# A minibinder on the strands of a DUF1471 domain

## The starting interface

The starting design is a helical minibinder of 93 residues, modelled against a DUF1471 domain-containing protein from Enterobacterales.

Target: MRLKKFILPLLILGSYSVNSFAVRAVNSDEGLTKIGTISASGATTLSGLENRLALKAEERGASAYRIISAGGENRLYGVAVIYK

Starting binder: STEAARRLLIRRMREAFRRAGRSPEEGERVARRMMDRVLREGARTAEELEDIFDRIAAEEFGTDPSKEDEVATILPYLHMTGLIEEMARLLNQ

Structure prediction before any mutation:
Amino acid sequence: MRLKKFILPLLILGSYSVNSFAVRAVNSDEGLTKIGTISASGATTLSGLENRLALKAEERGASAYRIISAGGENRLYGVAVIYK
Amino acid sequence: STEAARRLLIRRMREAFRRAGRSPEEGERVARRMMDRVLREGARTAEELEDIFDRIAAEEFGTDPSKEDEVATILPYLHMTGLIEEMARLLNQ
Repeated sequence: MRLKKFILPLLILGSYSVNSFAVRAVNSDEGLTKIGTISASGATTLSGLENRLALKAEERGASAYRIISAGGENRLYGVAVIYK
Repeated sequence: STEAARRLLIRRMREAFRRAGRSPEEGERVARRMMDRVLREGARTAEELEDIFDRIAAEEFGTDPSKEDEVATILPYLHMTGLIEEMARLLNQ
């Protein structure tokens, strides 16, 4: 899967997930069991987008999520797969 | 207006499904189900609409790993077009 122009900032956002939520951001699905897909939009910062995705992943009982698409300029959006 | 929001949702969903190799008619069926849910729940804000989108997506794609490519085509297209924000605007006119 191809990530868009925000890949470098999204790698940094993984640190926020460790600090703020029980879920972790991952870059691959190796050894993980998919339990669904989540999305978020309307964030104005990368950290805001990450927080929304991590919260949604946690609400669904996930231990990890992997962003498969992200984009936007003034209004960011993201789509992630979530795992057990 | 409600009708304008419905037409926009159908148009975008038909195109999203077409881009994913699915029939536009399936996209329209999903869009109509989504709009019915929006009206039943009284959703008016982008956050409320997004929540409904997530729930409908879970119903349509489930946990099937083979659907990841479709999800990676359909959902980003809908978000990229600003569908959720425009629907919120139309519903509040």

On binder helix 3, Glu50 and Asp54 hydrogen-bond to the target strand bearing Ser39 and Ser41, and both pair with target Lys56. Helix 4 lies across the strands: its Leu75 and Pro76 meet target Val79, and its His79 meets target Ser39 and Tyr77. Binder Glu68 and Glu85 form salt bridges with target Arg66 and Arg75, respectively.

All structures and outcomes here are computed, with each effect inferred by comparing modelled interfaces rather than by experiment. Each round makes substitutions in the incumbent, the best binder so far, and is judged against it.

## The acidic face of helix 3

Round 1 tests p.Glu50Asp + p.Ile84Arg. Binder Glu50 rests on target Ala40, hydrogen-bonds to Ser41 and pairs with Lys56, while Ile84 has no lasting contact. The variant ranks about the same and is set aside. Asp50 keeps only the salt bridge, and Arg84 grazes target Ser39. Retaining the charge may be enough, although binder His79 also gains contacts that could mask a loss.

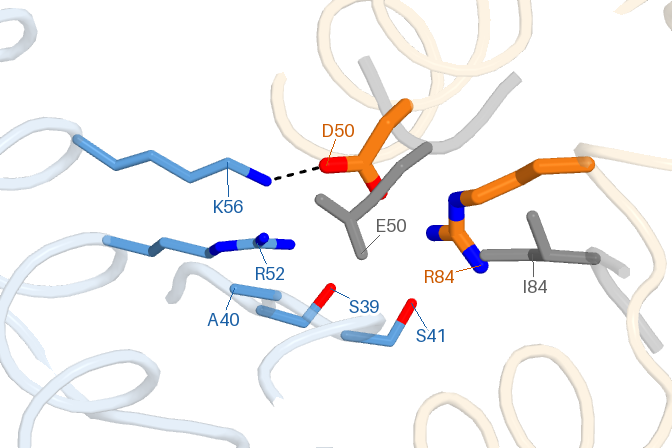
p.Glu50Asp + p.Ile84Arg near target Ser39, Ser41 and Lys56, with old side chains in gray, new ones in orange and target residues in blue. Only one of the repeated predictions is pictured each time, with dashes for its possible hydrogen bonds; the text counts only contacts that most of the models share.

Round 2 introduces p.Asp54Val + p.Glu85Phe. Binder Asp54 bonds to the backbone and side chain of target Ser39 and pairs with Lys56; Glu85 pairs with target Arg75. Predicted binding is weaker, and the incumbent stays. The variant cannot be placed on the target with confidence. Trading acids for hydrophobic groups beside positive charges is a plausible cause, but neither substitution can be blamed individually.

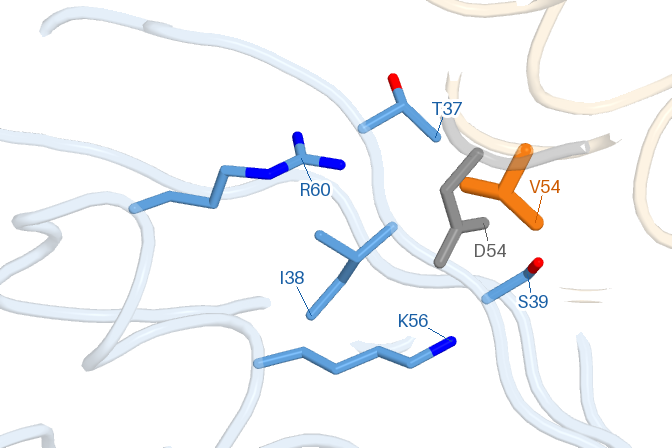
p.Asp54Val, laid onto the earlier design's pose, near target Ser39, Lys56 and Arg60.

## Helix 4 and the target's strands

In round 3, p.Met80Gln replaces a methionine that only brushes target Tyr77. Predicted binding is essentially unchanged, so Met80 remains. Gln80 lies against Tyr77 and hydrogen-bonds to it, but that bond may merely repay the cost of taking an amide out of water.

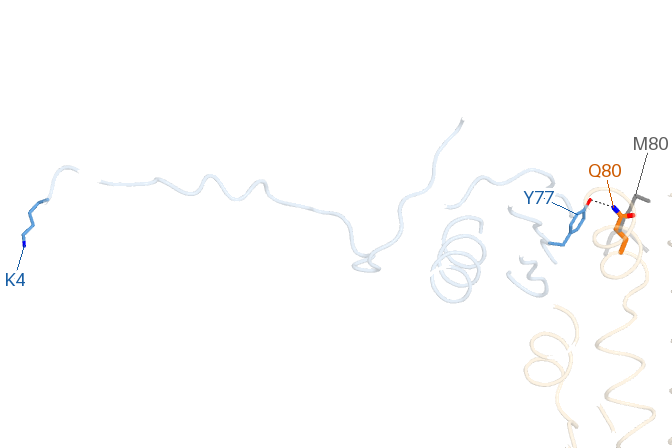
p.Met80Gln with target Tyr77 and Lys4.

Round 4 makes p.Pro76Arg, where the proline sits against target Ser69 and Val79. The variant ranks far better and becomes the incumbent. Arg76 lies against target Tyr77, while binder Ala72 gains contact with target Ile68 and His79 with target Ala40. Arginine suits an aromatic neighbour, and it also restores a backbone NH that proline lacks, which may let helix 4 seat more closely.

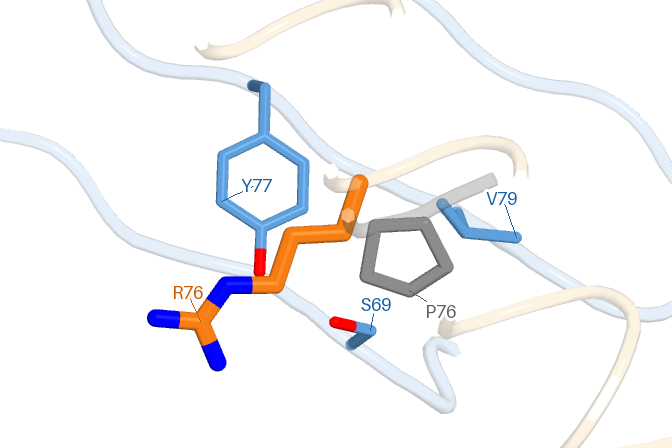
p.Pro76Arg among target Ser69, Tyr77 and Val79.

Round 5, p.Ala72Ile, enlarges the residue touching target Ile68. Predicted binding is much weaker, and alanine is kept. Ile72 reaches the same partner and no other, while binder Glu68 loses contact with target Val81. The branched side chain probably props apart surfaces that a methyl group lets close.

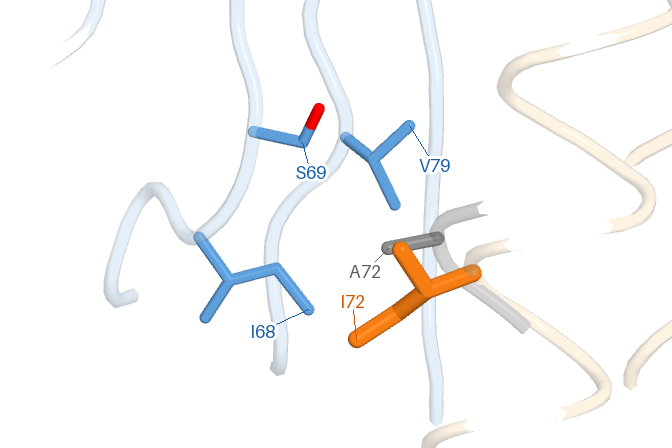
p.Ala72Ile facing target Ile68, Ser69 and Val79.

## The end of helix 3 and its loop

Round 6 applies p.Glu60Val to a binder residue with no persistent target contact. This design is expected to be a stronger binder and takes over as incumbent. Val60 also stays clear of the target, so the contacts do not explain the gain.

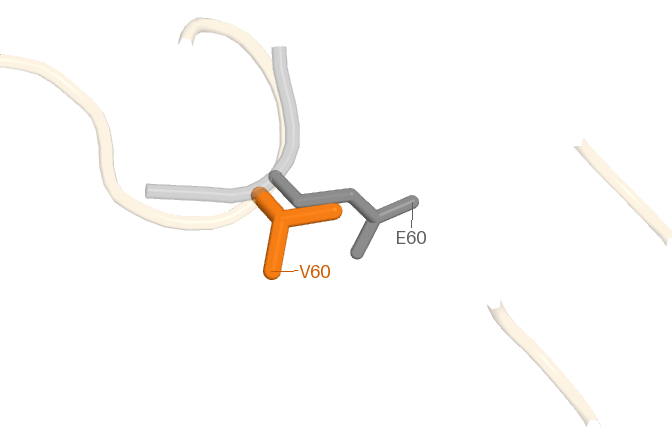
p.Glu60Val, with no target residue close enough to be drawn.

In round 7, p.Thr63Asn alters a loop residue resting on target Lys34 and Ile35. The ranking hardly moves, and Thr63 stays. Asn63 keeps the Lys34 contact and bonds to its backbone but gives up Ile35, apparently an even exchange.

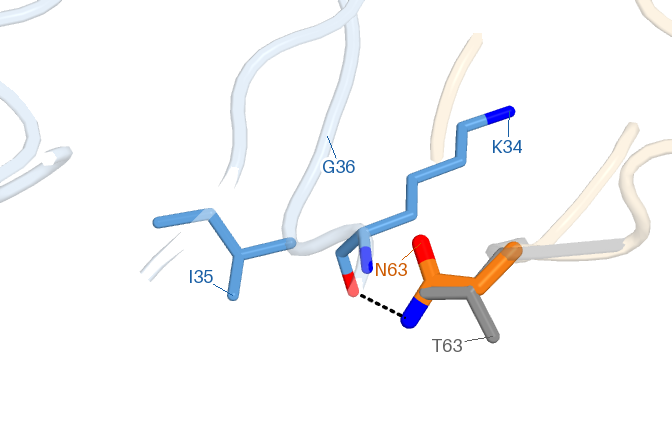
p.Thr63Asn beside target Lys34, Ile35 and Gly36.

## Around target Tyr77 and Lys56

Round 8 tests p.Arg76Pro, replacing an arginine that now both leans on and hydrogen-bonds to target Tyr77. The variant ranks far worse and is dropped. Proline returns to target Ser69 and Val79, and binder Ala72 and His79 lose the contacts gained in round 4. The reversal supports the inference that position 76 influences how the rest of helix 4 sits.

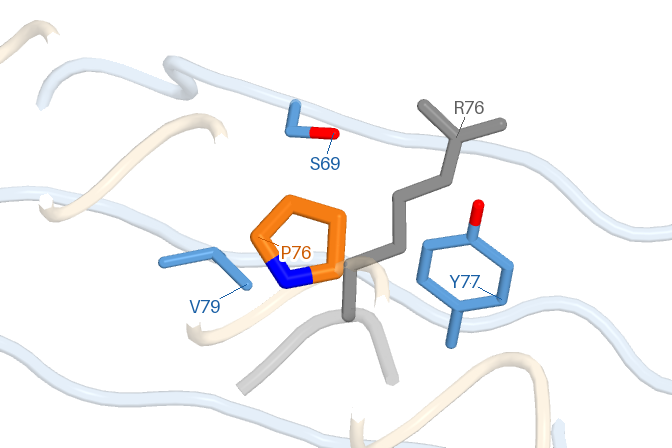
p.Arg76Pro with target Ser69, Tyr77 and Val79.

Round 9 makes p.Glu50Gln. The glutamate touches target Ala40, bonds to the Ser41 backbone and forms salt bridges with Arg52 and Lys56. Predicted binding becomes far weaker, so Glu50 stays. Gln50 only skims target Ser39 and Lys56, and binder Asp54 loses its hydrogen bonds to Ser39. Since glutamine has nearly the same shape, and aspartate was tolerated in round 1, the negative charge seems to be what matters.

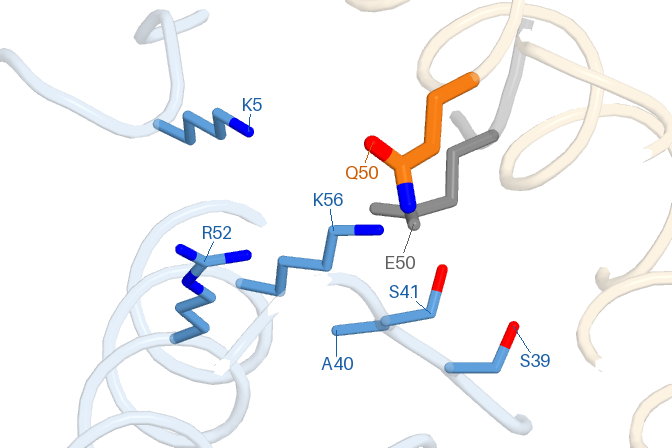
p.Glu50Gln near target Ser39, Ser41, Arg52 and Lys56.

## From target Lys34 to Gly36

Round 10 introduces p.Ala58Phe at a position making no regular contact with the target. Predicted binding is stronger, and Phe58 is carried forward. The ring covers target Lys34, Ile35 and Gly36, and the backbone of binder Gly62 bonds to Lys34. Glycine leaves an open surface that suits a flat ring, and covering it apparently outweighs the loss of Glu50's contacts with target Ala40, Ser41 and Arg52.

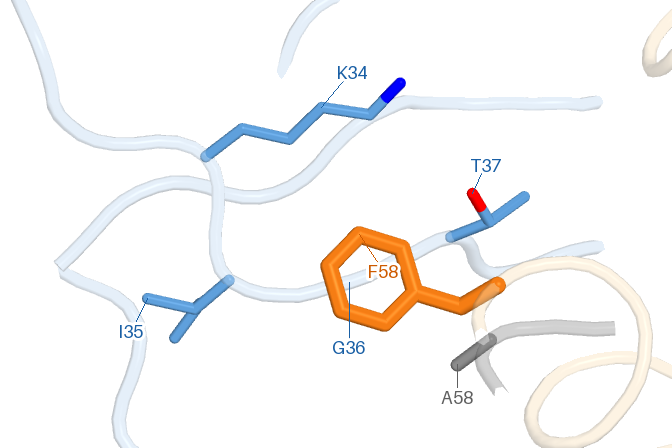
p.Ala58Phe over target Lys34, Ile35, Gly36 and Thr37.

## The two ends of the helix 4 contact

In round 11, p.Arg76Trp replaces the arginine lying against target Tyr77. The variant ranks worse and is not retained. Trp76 touches target Gly71 and Tyr77 and bonds to the Tyr77 backbone, but backbone bonds from binder Gly62 to target Lys34 and from His79 to target Arg75 disappear. The rigid indole may shift the binder where a flexible arginine adapts.

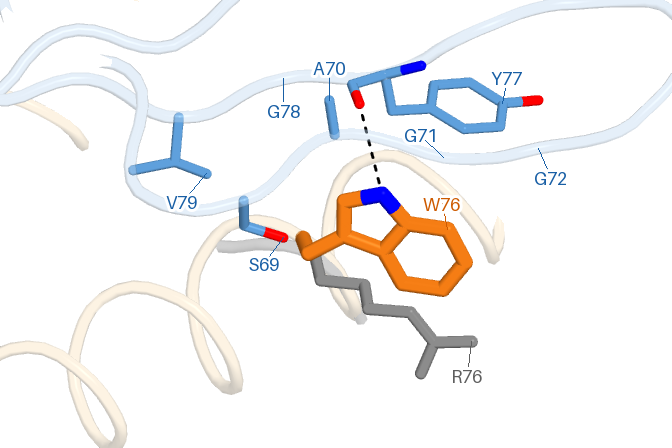
p.Arg76Trp near target Gly71, Tyr77 and Val79.

Round 12, p.Glu68Ala, shortens a side chain that pairs with target Arg66 and lies against target Ile68. The result is expected to be a much weaker binder, and Glu68 stays. Ala68 makes only glancing contact with target Lys34 and Thr37, and binder Phe58 slips off Lys34. The glutamate probably helps register the helix through both its charge and its reach.

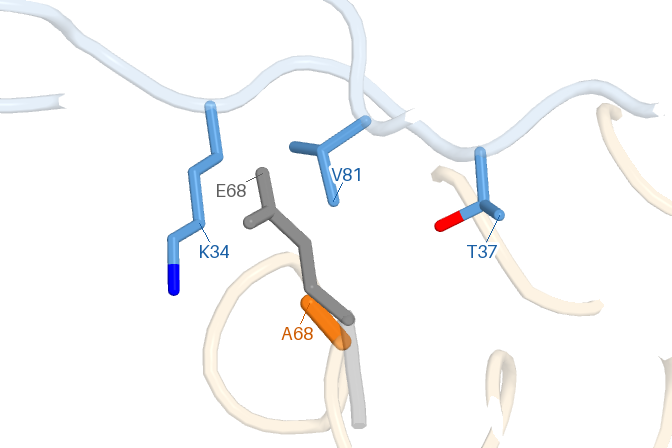
p.Glu68Ala, with the old binder laid onto the new pose, near target Lys34, Thr37 and Val81.

## Helix 3 along the target's strand

Round 13 combines p.Arg55Lys + p.Phe58Tyr. Binder Arg55 just reaches target Arg60, while Phe58 covers target Lys34 to Gly36. The pair ranks far worse and is discarded. Lys55 is as marginal as the arginine, whereas Tyr58 only grazes Ile35 and Gly36, and the bond from binder Gly62 to target Lys34 is lost. The added hydroxyl may fit poorly, though this round does not separate the two substitutions.

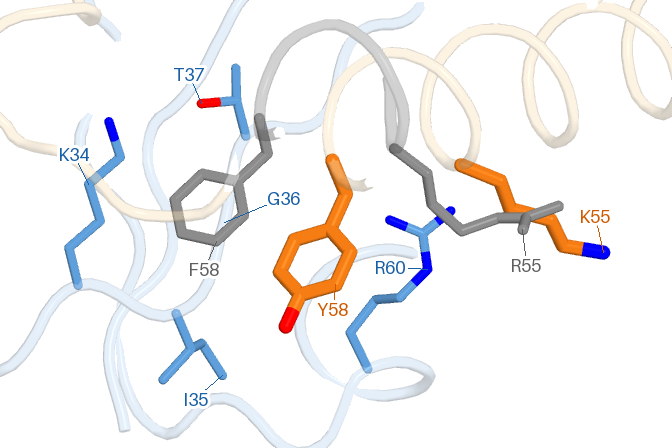
p.Arg55Lys + p.Phe58Tyr with target Lys34, Ile35, Gly36 and Arg60.

Round 14 replaces the same ring through p.Phe58Arg alone. Predicted binding is much weaker, leaving Phe58 in place. Arg58 bonds to the backbone of target Ile35, but the broad packing and the Gly62 bond are gone. This patch appears to prefer a nonpolar face, and a positive charge may be unwelcome near target Lys34.

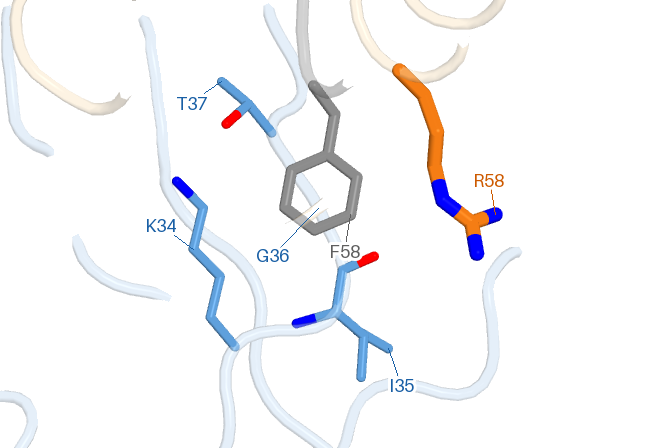
p.Phe58Arg beside target Lys34, Ile35 and Gly36.

Round 15 tests p.Asp54Glu. The aspartate nestles against target Ile38 and Ser39, hydrogen-bonds to Ser39 and pairs with Lys56. The variant ranks far worse, and Asp54 is retained. Glu54 keeps the polar contacts and even adds a salt bridge to target Arg60, yet neither it nor binder Glu50 still packs against Ser39, and the Gly62 bond breaks. The contacts only partly explain so large a drop; the extra methylene may hold helix 3 away from the strand.

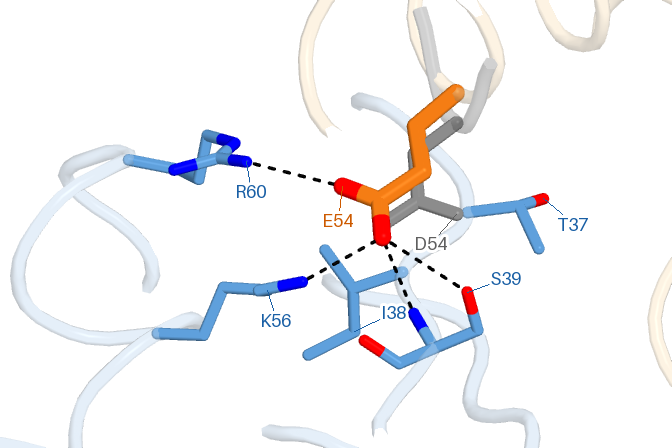
p.Asp54Glu near target Ile38, Ser39, Lys56 and Arg60.

## The margins of helices 3 and 5

Round 16 makes p.Glu59Gly + p.Ile84Pro, at binder positions that both lack stable target contacts. Predicted binding is stronger, and the variant becomes the incumbent. Neither new residue engages the target. Elsewhere, binder Glu68 gains a salt bridge to target Lys34 and Leu75 meets target Ser39, while Asp54 loses its salt bridge and Gly62 its backbone bond. Glycine and proline may adjust the binder's shape, but the contacts give no clear explanation, and neither substitution can be credited alone.

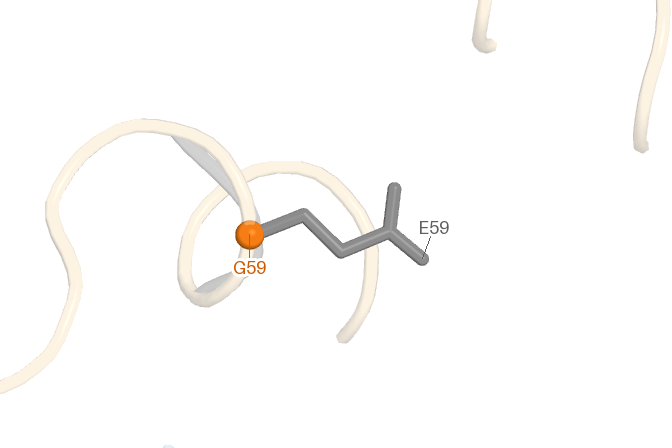
p.Glu59Gly, with no target residue near enough to be drawn.

## The assembled interface

The best design overall carries p.Ala58Phe + p.Glu59Gly + p.Glu60Val + p.Pro76Arg + p.Ile84Pro. It ranks far better than the start, and its interface is predicted with confidence.

Final binder: STEAARRLLIRRMREAFRRAGRSPEEGERVARRMMDRVLREGARTAEELEDIFDRIAFGVFGTDPSKEDEVATILRYLHMTGLPEEMARLLNQ

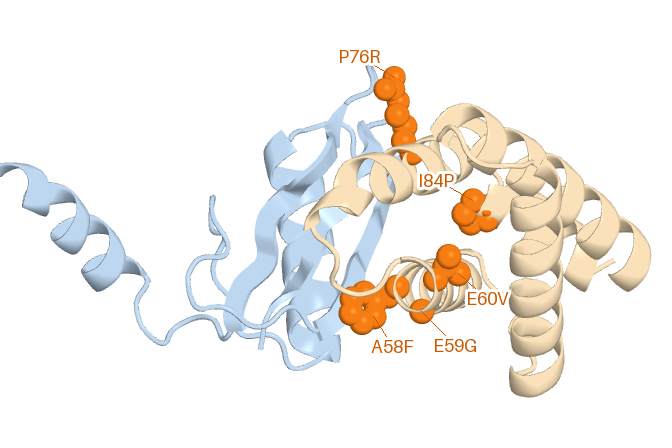
The whole final complex, with the target in pale blue, the binder in pale orange and side chains that differ from the start as orange spheres.

The predictions favor a binder that fits closely against the target's strands and meets the surrounding positive charges with acids. On helix 3, this means a negative charge at position 50 for target Lys56, a short aspartate at 54 for target Ser39, and phenylalanine at 58 over target Lys34 to Gly36. On helix 4, it means glutamate at 68 for target Arg66 and Lys34, a small alanine at 72 against target Ile68, and arginine at 76 beside target Tyr77. Binder Leu75, His79 and Glu85 also contribute contacts, though none is tested alone.

The modelled results argue against removing the charge at binder positions 50 or 68, lengthening 54, adding bulk at 72, making 58 polar, or placing proline or tryptophan at 76. Added hydrogen bonds at 63 and 80 bring no predicted gain, and a new polar contact seems a poor bargain here when it disturbs the fit of its neighbours.